Biochemist: The target is a Prevotella protein containing an RNA polymerase alpha subunit C-terminal domain: MYKDNKEIVEEAKGIFITPRRARKAFIENQLTLIRMCKPYLEERPAFILTELISGENLSYVAETVGLPRERVMTIAATTALKLSKIDEIDKIHTKNELLREENKRLLDKIAELEDRLAVYEKNPEKPIDPLVLSKPLTDCGLTVRTVNALKSYGCNTVRDLINQDKDTLMLIPRFGRKCMDDLESLFKRLDIE

The starting design is a 93-residue minibinder: SEEEIIEAKLERGRQFIAEMEAFVDIEDVDDDIDDDDLEDFLLEALYSLQDVQRAYYRTKNKKLKKELKKFIDKYQDVILDYADKLEAYEAKK

Structure prediction before any mutation:
């Protein structure tokens, strides 16, 4: 199915203008177009599309830029398609940036855990059972408040917990002395220092 | 004359730019300022920008066209900074 240039431009108008809040929608549309057009589009095509999306008369826009009406509509439709493709590429690029940031965060966490493991390997007097280390904190008899606070910090297993500095845990929002007492009781139950 | 008309549009734009830059530079915006007034100001600045852009495309004077292009680039940047600060101010309320 193909679309003619008028349909393409009318679809672009529909994306940018909402009937309920014409004033606020106009402001948001203009700001979006400035943000998208300034780095990505040539100036005249961007201006033409912006004017038509804003509701300016086609003949007026054509007179302003010194082109026939049909030429202006062709430029507008081509530009709308370019903008649609740029917007799609930006979404993919944004997802990739978020994934790269998450990957860096996970690598930093792995490096932290490797440092803690190295300390553990230097002091092997009481090796902890791997099955105990793998145990989810939800299964350890901790209060829901304690588990939720630790989950919010990224601690989900006993291994995650024993690698944490106590002073750092006390900085967690909603993790106070009562939560620390809960953990100390757990360590006694598991015979861990 | 065309030069006088374009200079009037530039002068109006300069007034908007000065006020928007002053708002962006304020660290603690007074909570008494009505959000609708700030949005009305932004709307009028956007209309002024469009008016300058139309003059840019209509003029055949190469010197004025170059001046208008440089002015439009500045005006767009200032509008975006103002809009960003307005959004942050509205989020605090």
């Amino acid at each position: 199915m193909y679309k003619d240039n008028k349909e393409i431009v009318e679809e672009a108008k529909g994306i940018f203008i909402t009937p309920r809040r014409a004033r606020k929608a106009f402001i948001e549309n203009q700001l979006t177009l400035i943000r998208m057009c300034k780095p990505y589009l040539e100036e005249r095509p961007a201006f033409i599309l912006t004017e038509l999306i804003s509701g300016e008369n086609l003949s007026y826009v054509a007179e302003t830029v010194g082109l026939p009406r049909e030429r202006v509509m062709t430029i507008a439709a081509t530009t709308a398609l370019k903008l649609s493709k740029i917007d799609e590429i930006d979404k993919i690029h944004t997802k990739n940036e978020l994934l790269r940031e998450e990957n860096k965060r996970l690598l930093d966490k792995i490096a932290e855990l490797e440092d803690r493991l190295a300390v553990y390997e230097k002091n092997p007097e009481k090796p902890i059972d791997p099955l105990v280390l793998s145990k989810p904190l939800t299964d350890c008899g901790l209060t829901v408040r304690t588990v939720n606070a630790l989950k919010s910090y990224g601690c989900n297993t006993v291994r995650d917990l024993i690698n944490q500095d106590k002073d750092t845990l006390m900085l967690i929002p909603r993790f106070g002395r009562k939560c620390m007492d809960d953990l100390e009781s757990l360590f006694k139950r598991l015979d861990i220092e | 004359s065309e030069e006088e008309i374009i200079e009037a549009k530039l002068e109006r734009g300069r007034q908007f730019i000065a006020e928007m830059e002053a708002f962006v530079d304020i660290e603690d915006v007074d909570d008494d300022i009505d959000d609708d007034d700030l949005e009305d100001f932004l709307l009028e600045a956007l209309y002024s920008l469009q008016d300058v852009q139309r003059a840019y495309y209509r003029t055949k004077n190469k010197k004025l066209k170059k001046e208008l292009k440089k002015f439009i680039d500045k005006y767009q940047d200032v509008i975006l900074d103002y809009a960003d600060k307005l959004e942050a101010y509205e989020a605090k309320k």

Where do they meet?

Structural biologist: On a mostly helical surface of the target. The binder's helix 2 runs from target Arg23, Phe26 and Ile27 to Phe47, Tyr60 and Thr64, near acidic Glu51 and Glu56. Its helix 3 covers target Leu31, Ile34, Arg35 and Lys38. All structures and binding effects here are computed, not measured, and may be mistaken.

Biochemist: What happens with D40M+L42A+R54A+L80K?

Structural biologist: This mutant is predicted to be very damaging, and it has no reliable docked position. In the starting binder, Asp40 pairs with target Arg23, Leu42 touches target Ile27, Arg54 pairs with target Glu51 and Glu56, and Leu80 lies against target Ile34 and Arg35. Any of these replacements could be responsible.

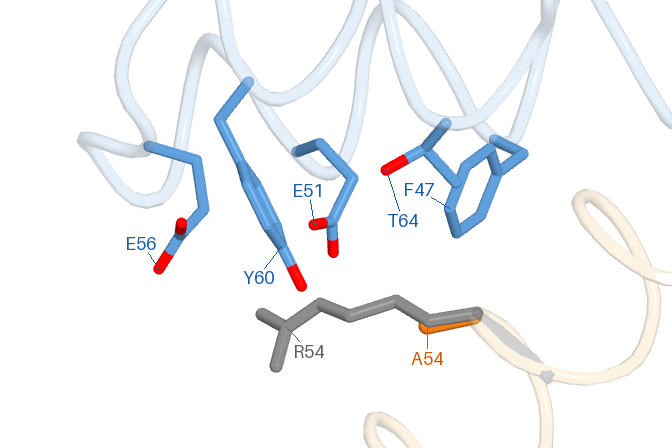
R54A overlaid on the earlier pose near target Phe47, Glu51 and Glu56, with the old side chain gray, the new one orange and target residues blue. Dashes in these pictures mark polar contacts in a single prediction; the text follows the consensus of the predictions, so the two can differ.

Biochemist: And Y57F on the starting design?

Structural biologist: Predicted affinity rises, making this the best design so far. The binder's Tyr57 hydrogen-bonds to the backbone of target Glu43 and Arg44. Phenylalanine gives that up but still nestles among target Glu43, Arg44, Phe47, Thr64 and Val65. Perhaps the hydroxyl's bonds don't repay the cost of taking it out of water.

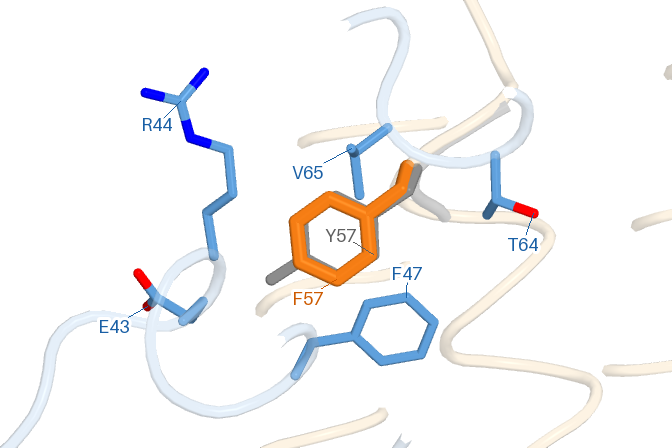
Y57F among target Glu43, Arg44, Phe47, Thr64 and Val65.

Biochemist: Keeping Phe57, what about R58K+L80F?

Structural biologist: The pair is predicted to be very harmful. The binder's Arg58 hydrogen-bonds to target Tyr60 and Thr64, whereas lysine only grazes Thr64. Binder Phe80 keeps leucine's contacts and adds target Leu31, but binder Phe57 loses touch with Thr64. The loosening there may matter, though the ring's bulk could also contribute.

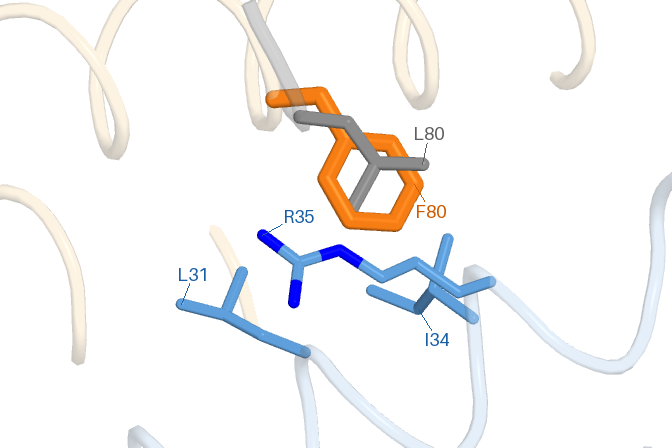
L80F beside target Leu31, Ile34 and Arg35.

Biochemist: How does Q76K+A83Q fare?

Structural biologist: It is predicted to be advantageous and becomes the best design so far. Binder Lys76 keeps glutamine's contacts with target Ile34 and Lys38 and adds a salt bridge to target Glu43, which binder Lys69 releases. Binder Gln83 touches target Leu31, as alanine does, and adds a hydrogen bond to target Arg35. Either replacement, or both, could explain the gain.

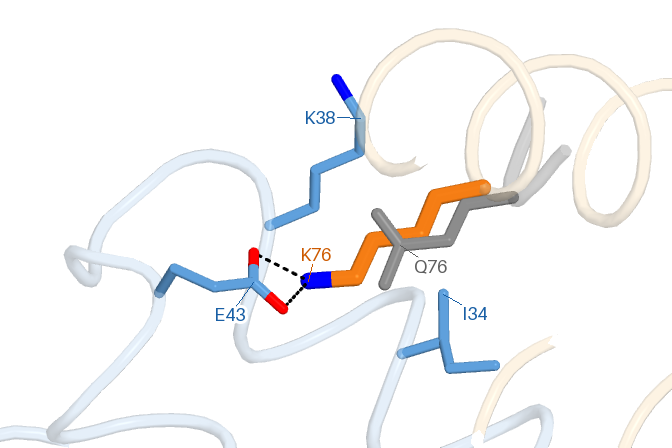
Q76K with target Ile34, Lys38 and Glu43.

Biochemist: What does Q50R add to that?

Structural biologist: Predicted affinity falls, so it is dropped. The binder's Gln50 only brushes the target, and arginine forms a salt bridge to target Glu51, so the contacts don't readily explain the loss. Binder Arg54 already pairs with Glu51, and the neighbouring positive charges may compete.

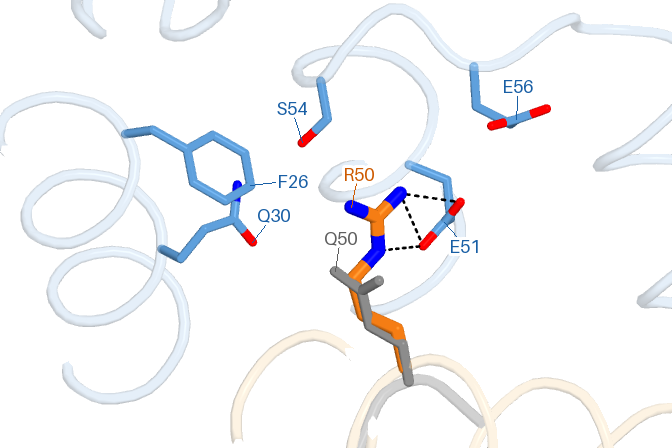
Q50R near target Phe26, Gln30, Glu51 and Glu56.

Biochemist: And Q50E+R54S?

Structural biologist: That is predicted to be severely damaging, with no dependable placement of the binder. Serine removes binder Arg54's bridge to target Glu51 and its contacts with target Phe47, Tyr60 and Thr64. Glutamate puts a negative charge near Glu51, so both repulsion and lost packing are plausible.

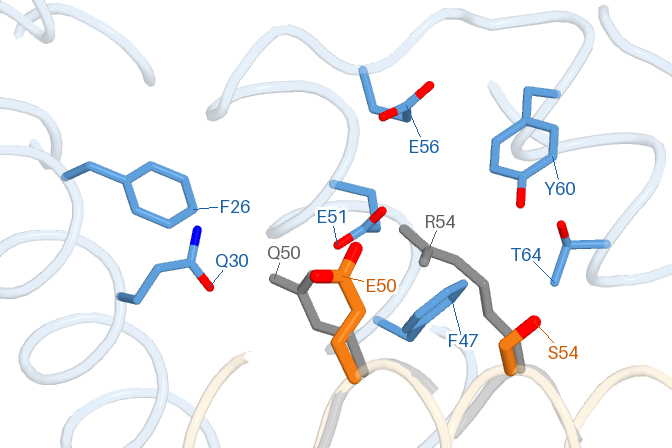
Q50E+R54S overlaid on the earlier pose near target Phe47, Glu51, Glu56 and Tyr60.

Biochemist: What about Q50R+R54I+F71V+E90M?

Structural biologist: This mutant is predicted to be helpful, and all its replacements enter the best design so far. Binder Arg50 bridges to both target Glu51 and Glu56, while Ile54 gives up arginine's charge and rests against target Phe47 and Thr64. Binder positions 71 and 90 make no lasting target contact before or after. Since Q50R alone is predicted to hurt, its value seems to depend on context. Positions 50 and 54 may now divide the polar and nonpolar work, though no replacement can be credited alone.

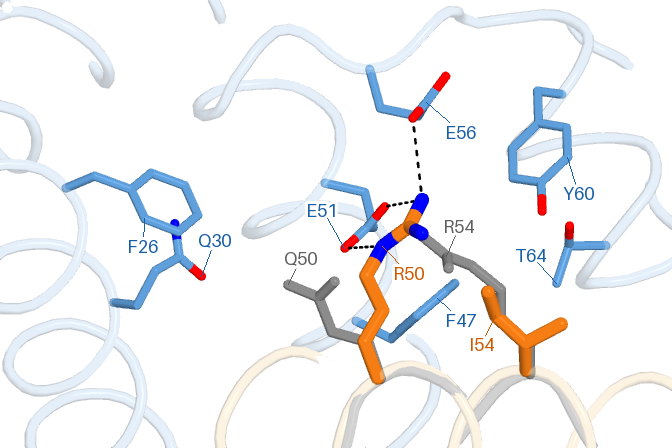
Q50R+R54I with target Phe47, Glu51, Glu56 and Thr64.

Biochemist: From there, what does R50E do?

Structural biologist: Predicted affinity falls steeply, and the binding arrangement becomes uncertain. The binder's partner for target Glu51 and Glu56 turns into another acid, probably exchanging attraction for repulsion.

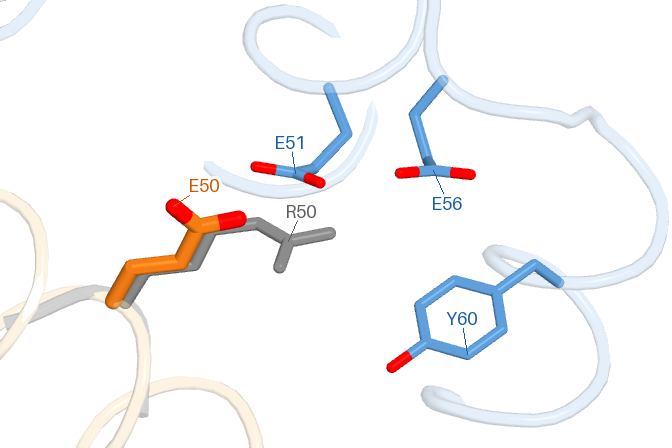
R50E overlaid on the earlier pose near target Glu51, Glu56 and Tyr60.

Biochemist: And D77E+L80E on helix 3?

Structural biologist: Together they are predicted to be very harmful. The binder's Asp77 bridges to target Lys38, but the longer glutamate scarcely meets it. Binder Glu80 takes over that bridge and abandons leucine's contacts with target Ile34 and Arg35. The likely net result is lost packing with the charge pair merely moved.

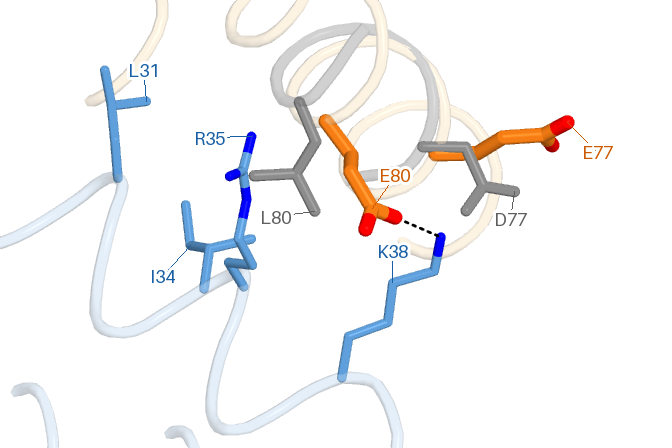
D77E+L80E beside target Ile34, Arg35 and Lys38.

Biochemist: How about E39W+K76W?

Structural biologist: Predicted affinity falls sharply. Binder Trp39 touches target Lys24 and Ile27, and Trp76 spreads over target Ile34, Cys37, Lys38 and Glu43. However, binder Glu39's bridge to target Arg23 is gone, as is Lys76's to Glu43. The added bulk apparently cannot stand in for those charge pairs.

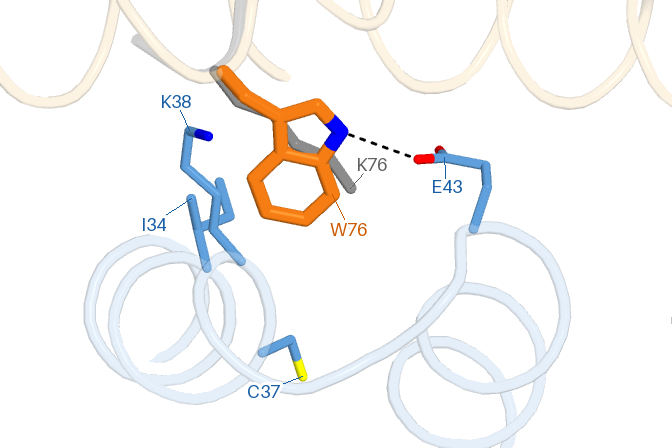
K76W against target Ile34, Cys37, Lys38 and Glu43.

Biochemist: What happens with R50Q+F57Y+E67R+K76Y?

Structural biologist: The combination is predicted to be highly damaging, and no trustworthy complex emerges. It removes the binder's charged partners for target Glu51, Glu56 and Glu43, and restores the hydroxyl at position 57, which is disfavored in the starting design. Binder Glu67 has no stable target contact to lose. The effects can't be separated.

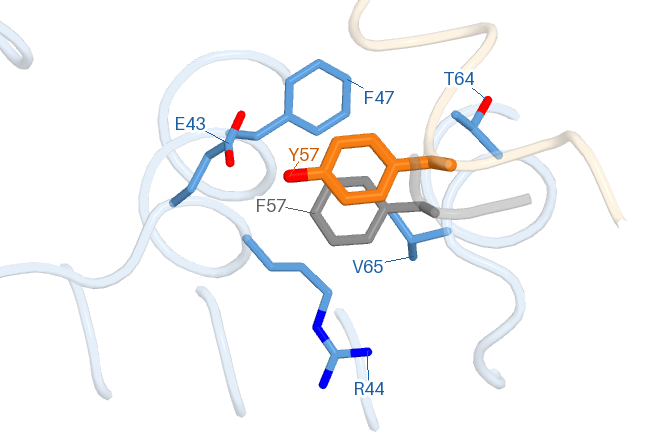
F57Y with target Glu43, Arg44, Phe47, Thr64 and Val65.

Biochemist: And L43Y+L46I+R58Y+L80Q?

Structural biologist: Predicted affinity falls a long way, with the binder's position unresolved. The replacements alter the binder leucines covering target Phe26, Ile27 and Ile34, and remove the arginine that bonds to target Tyr60 and Thr64. The disturbance may be spread along the whole interface.

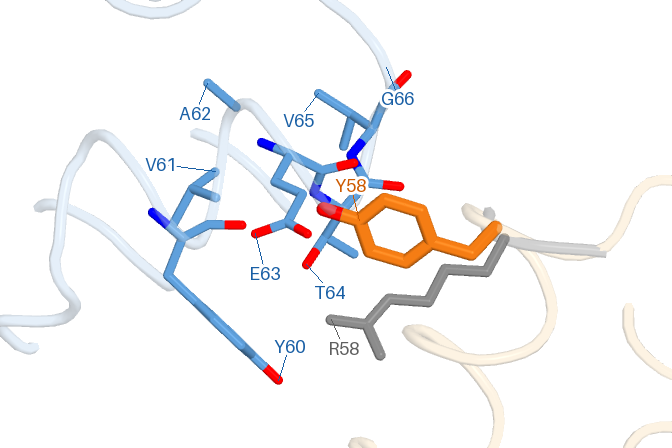
R58Y overlaid on the earlier pose near target Tyr60, Glu63, Thr64 and Val65.

Biochemist: What about E39G+I54W?

Structural biologist: This mutant is predicted to be strongly harmful. Glycine loses binder Glu39's contacts with target Arg23 and Ile27 and may weaken the helix. Binder Trp54 touches target Thr64 but no longer Phe47, and binder Arg58 loses its hydrogen bonds, suggesting that the ring is too large here.

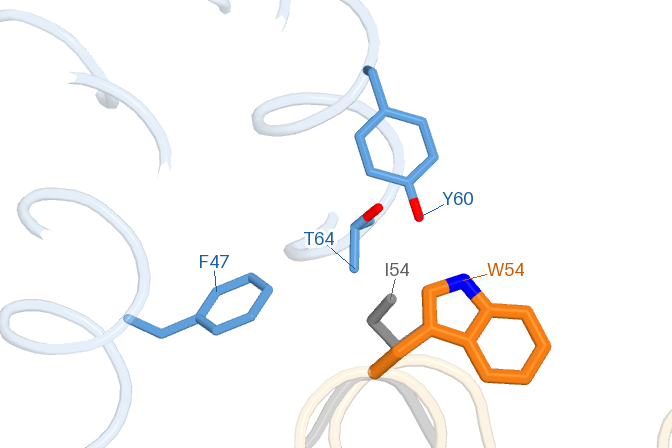
I54W near target Phe47, Tyr60 and Thr64.

Biochemist: And L43F alone?

Structural biologist: It is predicted to be tolerated, with affinity about unchanged, so leucine stays. Binder Phe43 keeps the contacts with target Phe26 and Ile27 and also reaches target Arg23. This patch seems to have room for a ring without rewarding it.

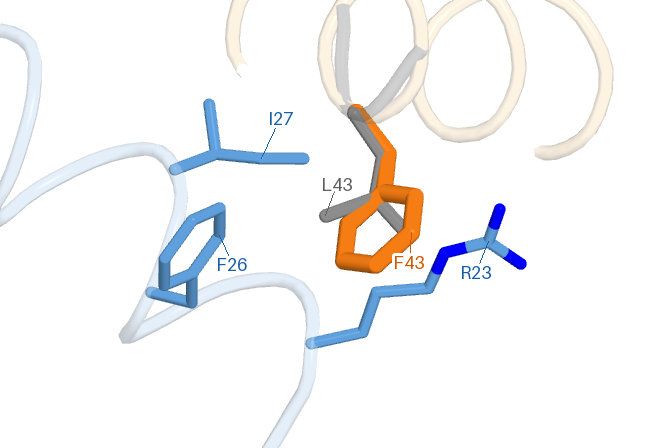
L43F beside target Arg23, Phe26 and Ile27.

Biochemist: How does R50W fare?

Structural biologist: It is predicted to be very damaging, leaving no convincing bound structure. Tryptophan cannot reproduce binder Arg50's salt bridges to target Glu51 and Glu56. With R50E, this suggests that the site needs the positive charge once position 54 no longer supplies it.

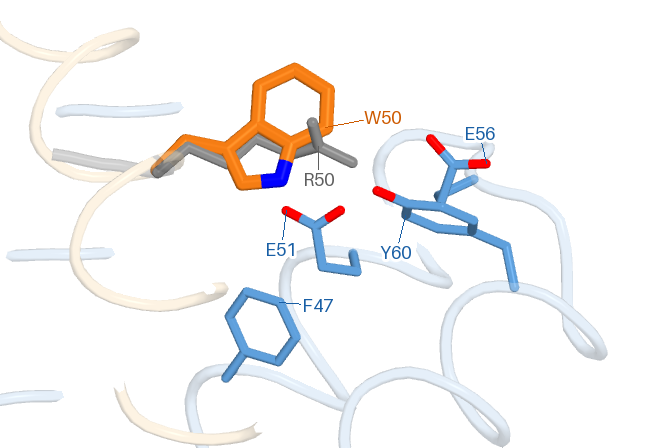
R50W overlaid on the earlier pose near target Phe47, Glu51, Glu56 and Tyr60.

Biochemist: And R50G+I54V+R58I+K76Q?

Structural biologist: Predicted affinity falls drastically, and the docking is unreliable. The binder loses the side chains that bridge to target Glu51, Glu56 and Glu43 and bond to target Tyr60 and Thr64, while valine offers target Phe47 less surface. Losing Arg50 might suffice, but this mutant can't show that.

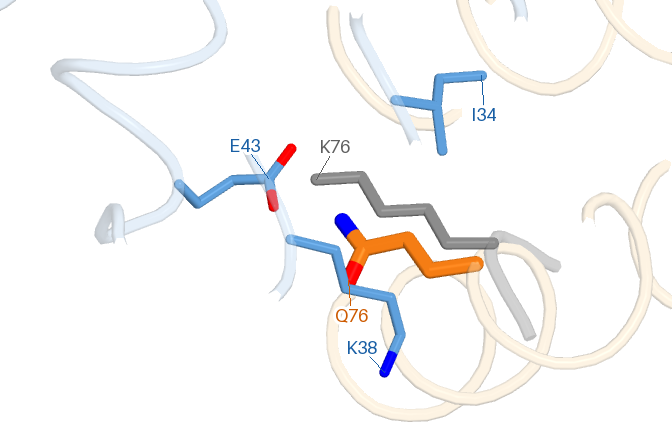
K76Q overlaid on the earlier pose near target Ile34, Lys38 and Glu43.

Biochemist: What about L49F+R58D?

Structural biologist: The pair is predicted to be very harmful, with no well-defined complex. Binder Leu49 only skims target Ile34, so a ring there might disturb the binder's own packing. Aspartate is probably too short for Arg58's bonds to target Tyr60 and Thr64. Every mutant lacking Arg58 fares badly, though always with other replacements present.

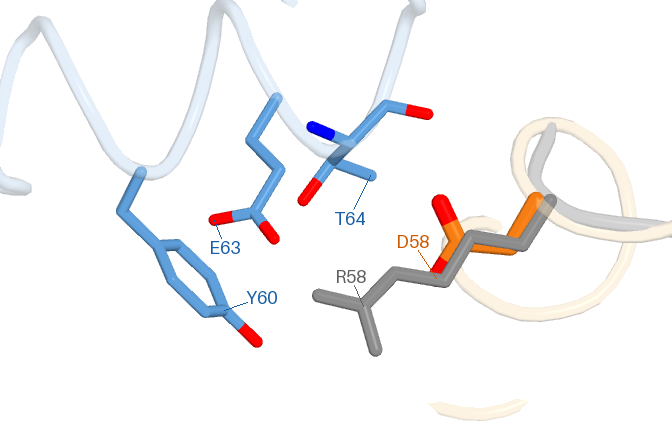
R58D overlaid on the earlier pose near target Tyr60, Glu63 and Thr64.

Biochemist: And L80S?

Structural biologist: Predicted affinity falls, though less steeply. The binder's Leu80 covers target Ile34 and Arg35, whereas serine only brushes Arg35 and Lys38. Binder Ile79 and Gln83 pick up some of that contact, apparently not enough. This single replacement suggests that leucine's nonpolar surface matters.

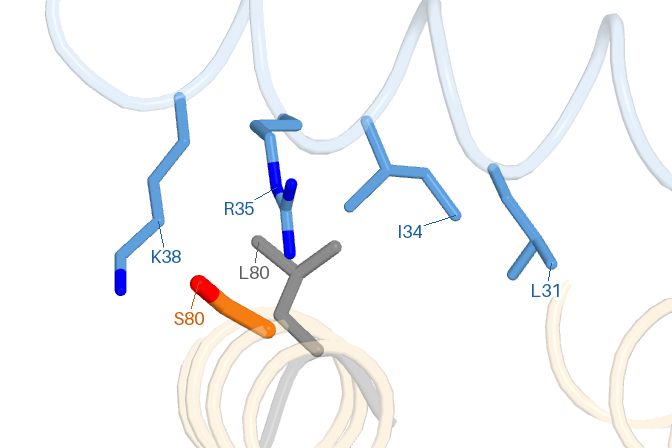
L80S near target Leu31, Ile34, Arg35 and Lys38.

Biochemist: Which design is best overall?

Structural biologist: The one carrying Q50R+R54I+Y57F+F71V+Q76K+A83Q+E90M. Its modelled interface is confident, and its predicted affinity is far above the starting design's: SEEEIIEAKLERGRQFIAEMEAFVDIEDVDDDIDDDDLEDFLLEALYSLRDVQIAYFRTKNKKLKKELKKVIDKYKDVILDYQDKLEAYMAKK

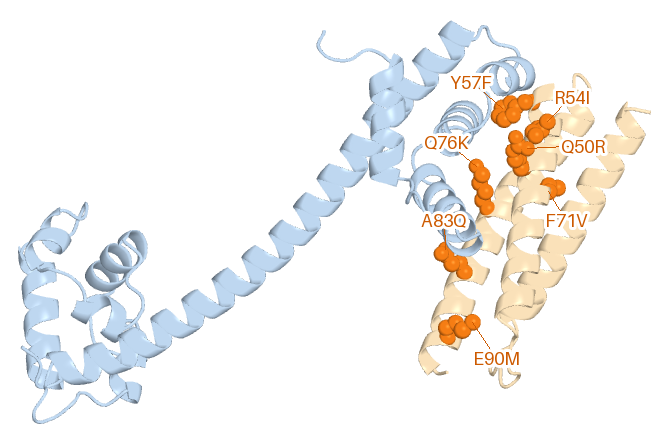
The final complex, with the target pale blue, the binder pale orange and side chains that differ from the start as orange spheres.

Biochemist: So what does this target want from a binder?

Structural biologist: The predictions favor well-fitted nonpolar side chains flanked by complementary charges. On binder helix 2, that means Phe57 and Ile54 against target Phe47 and Thr64, Arg50 facing target Glu51 and Glu56, and probably Arg58 bonding to target Tyr60 and Thr64. Binder leucines 42, 43 and 46 cover target Ile27, with phenylalanine acceptable at 43, while Glu39 and Asp40 meet target Arg23.

On helix 3, the favored design has Leu80 over target Ile34, Lys76 paired with target Glu43, Asp77 with target Lys38, and Gln83 and Asp84 with target Arg35.

The predictions argue against glutamate or tryptophan at binder position 50, arginines at both 50 and 54, a hydroxyl on the ring at 57, and a small polar residue at 80. Less directly, they also discourage trading salt bridges or snug aliphatic contacts for bigger rings.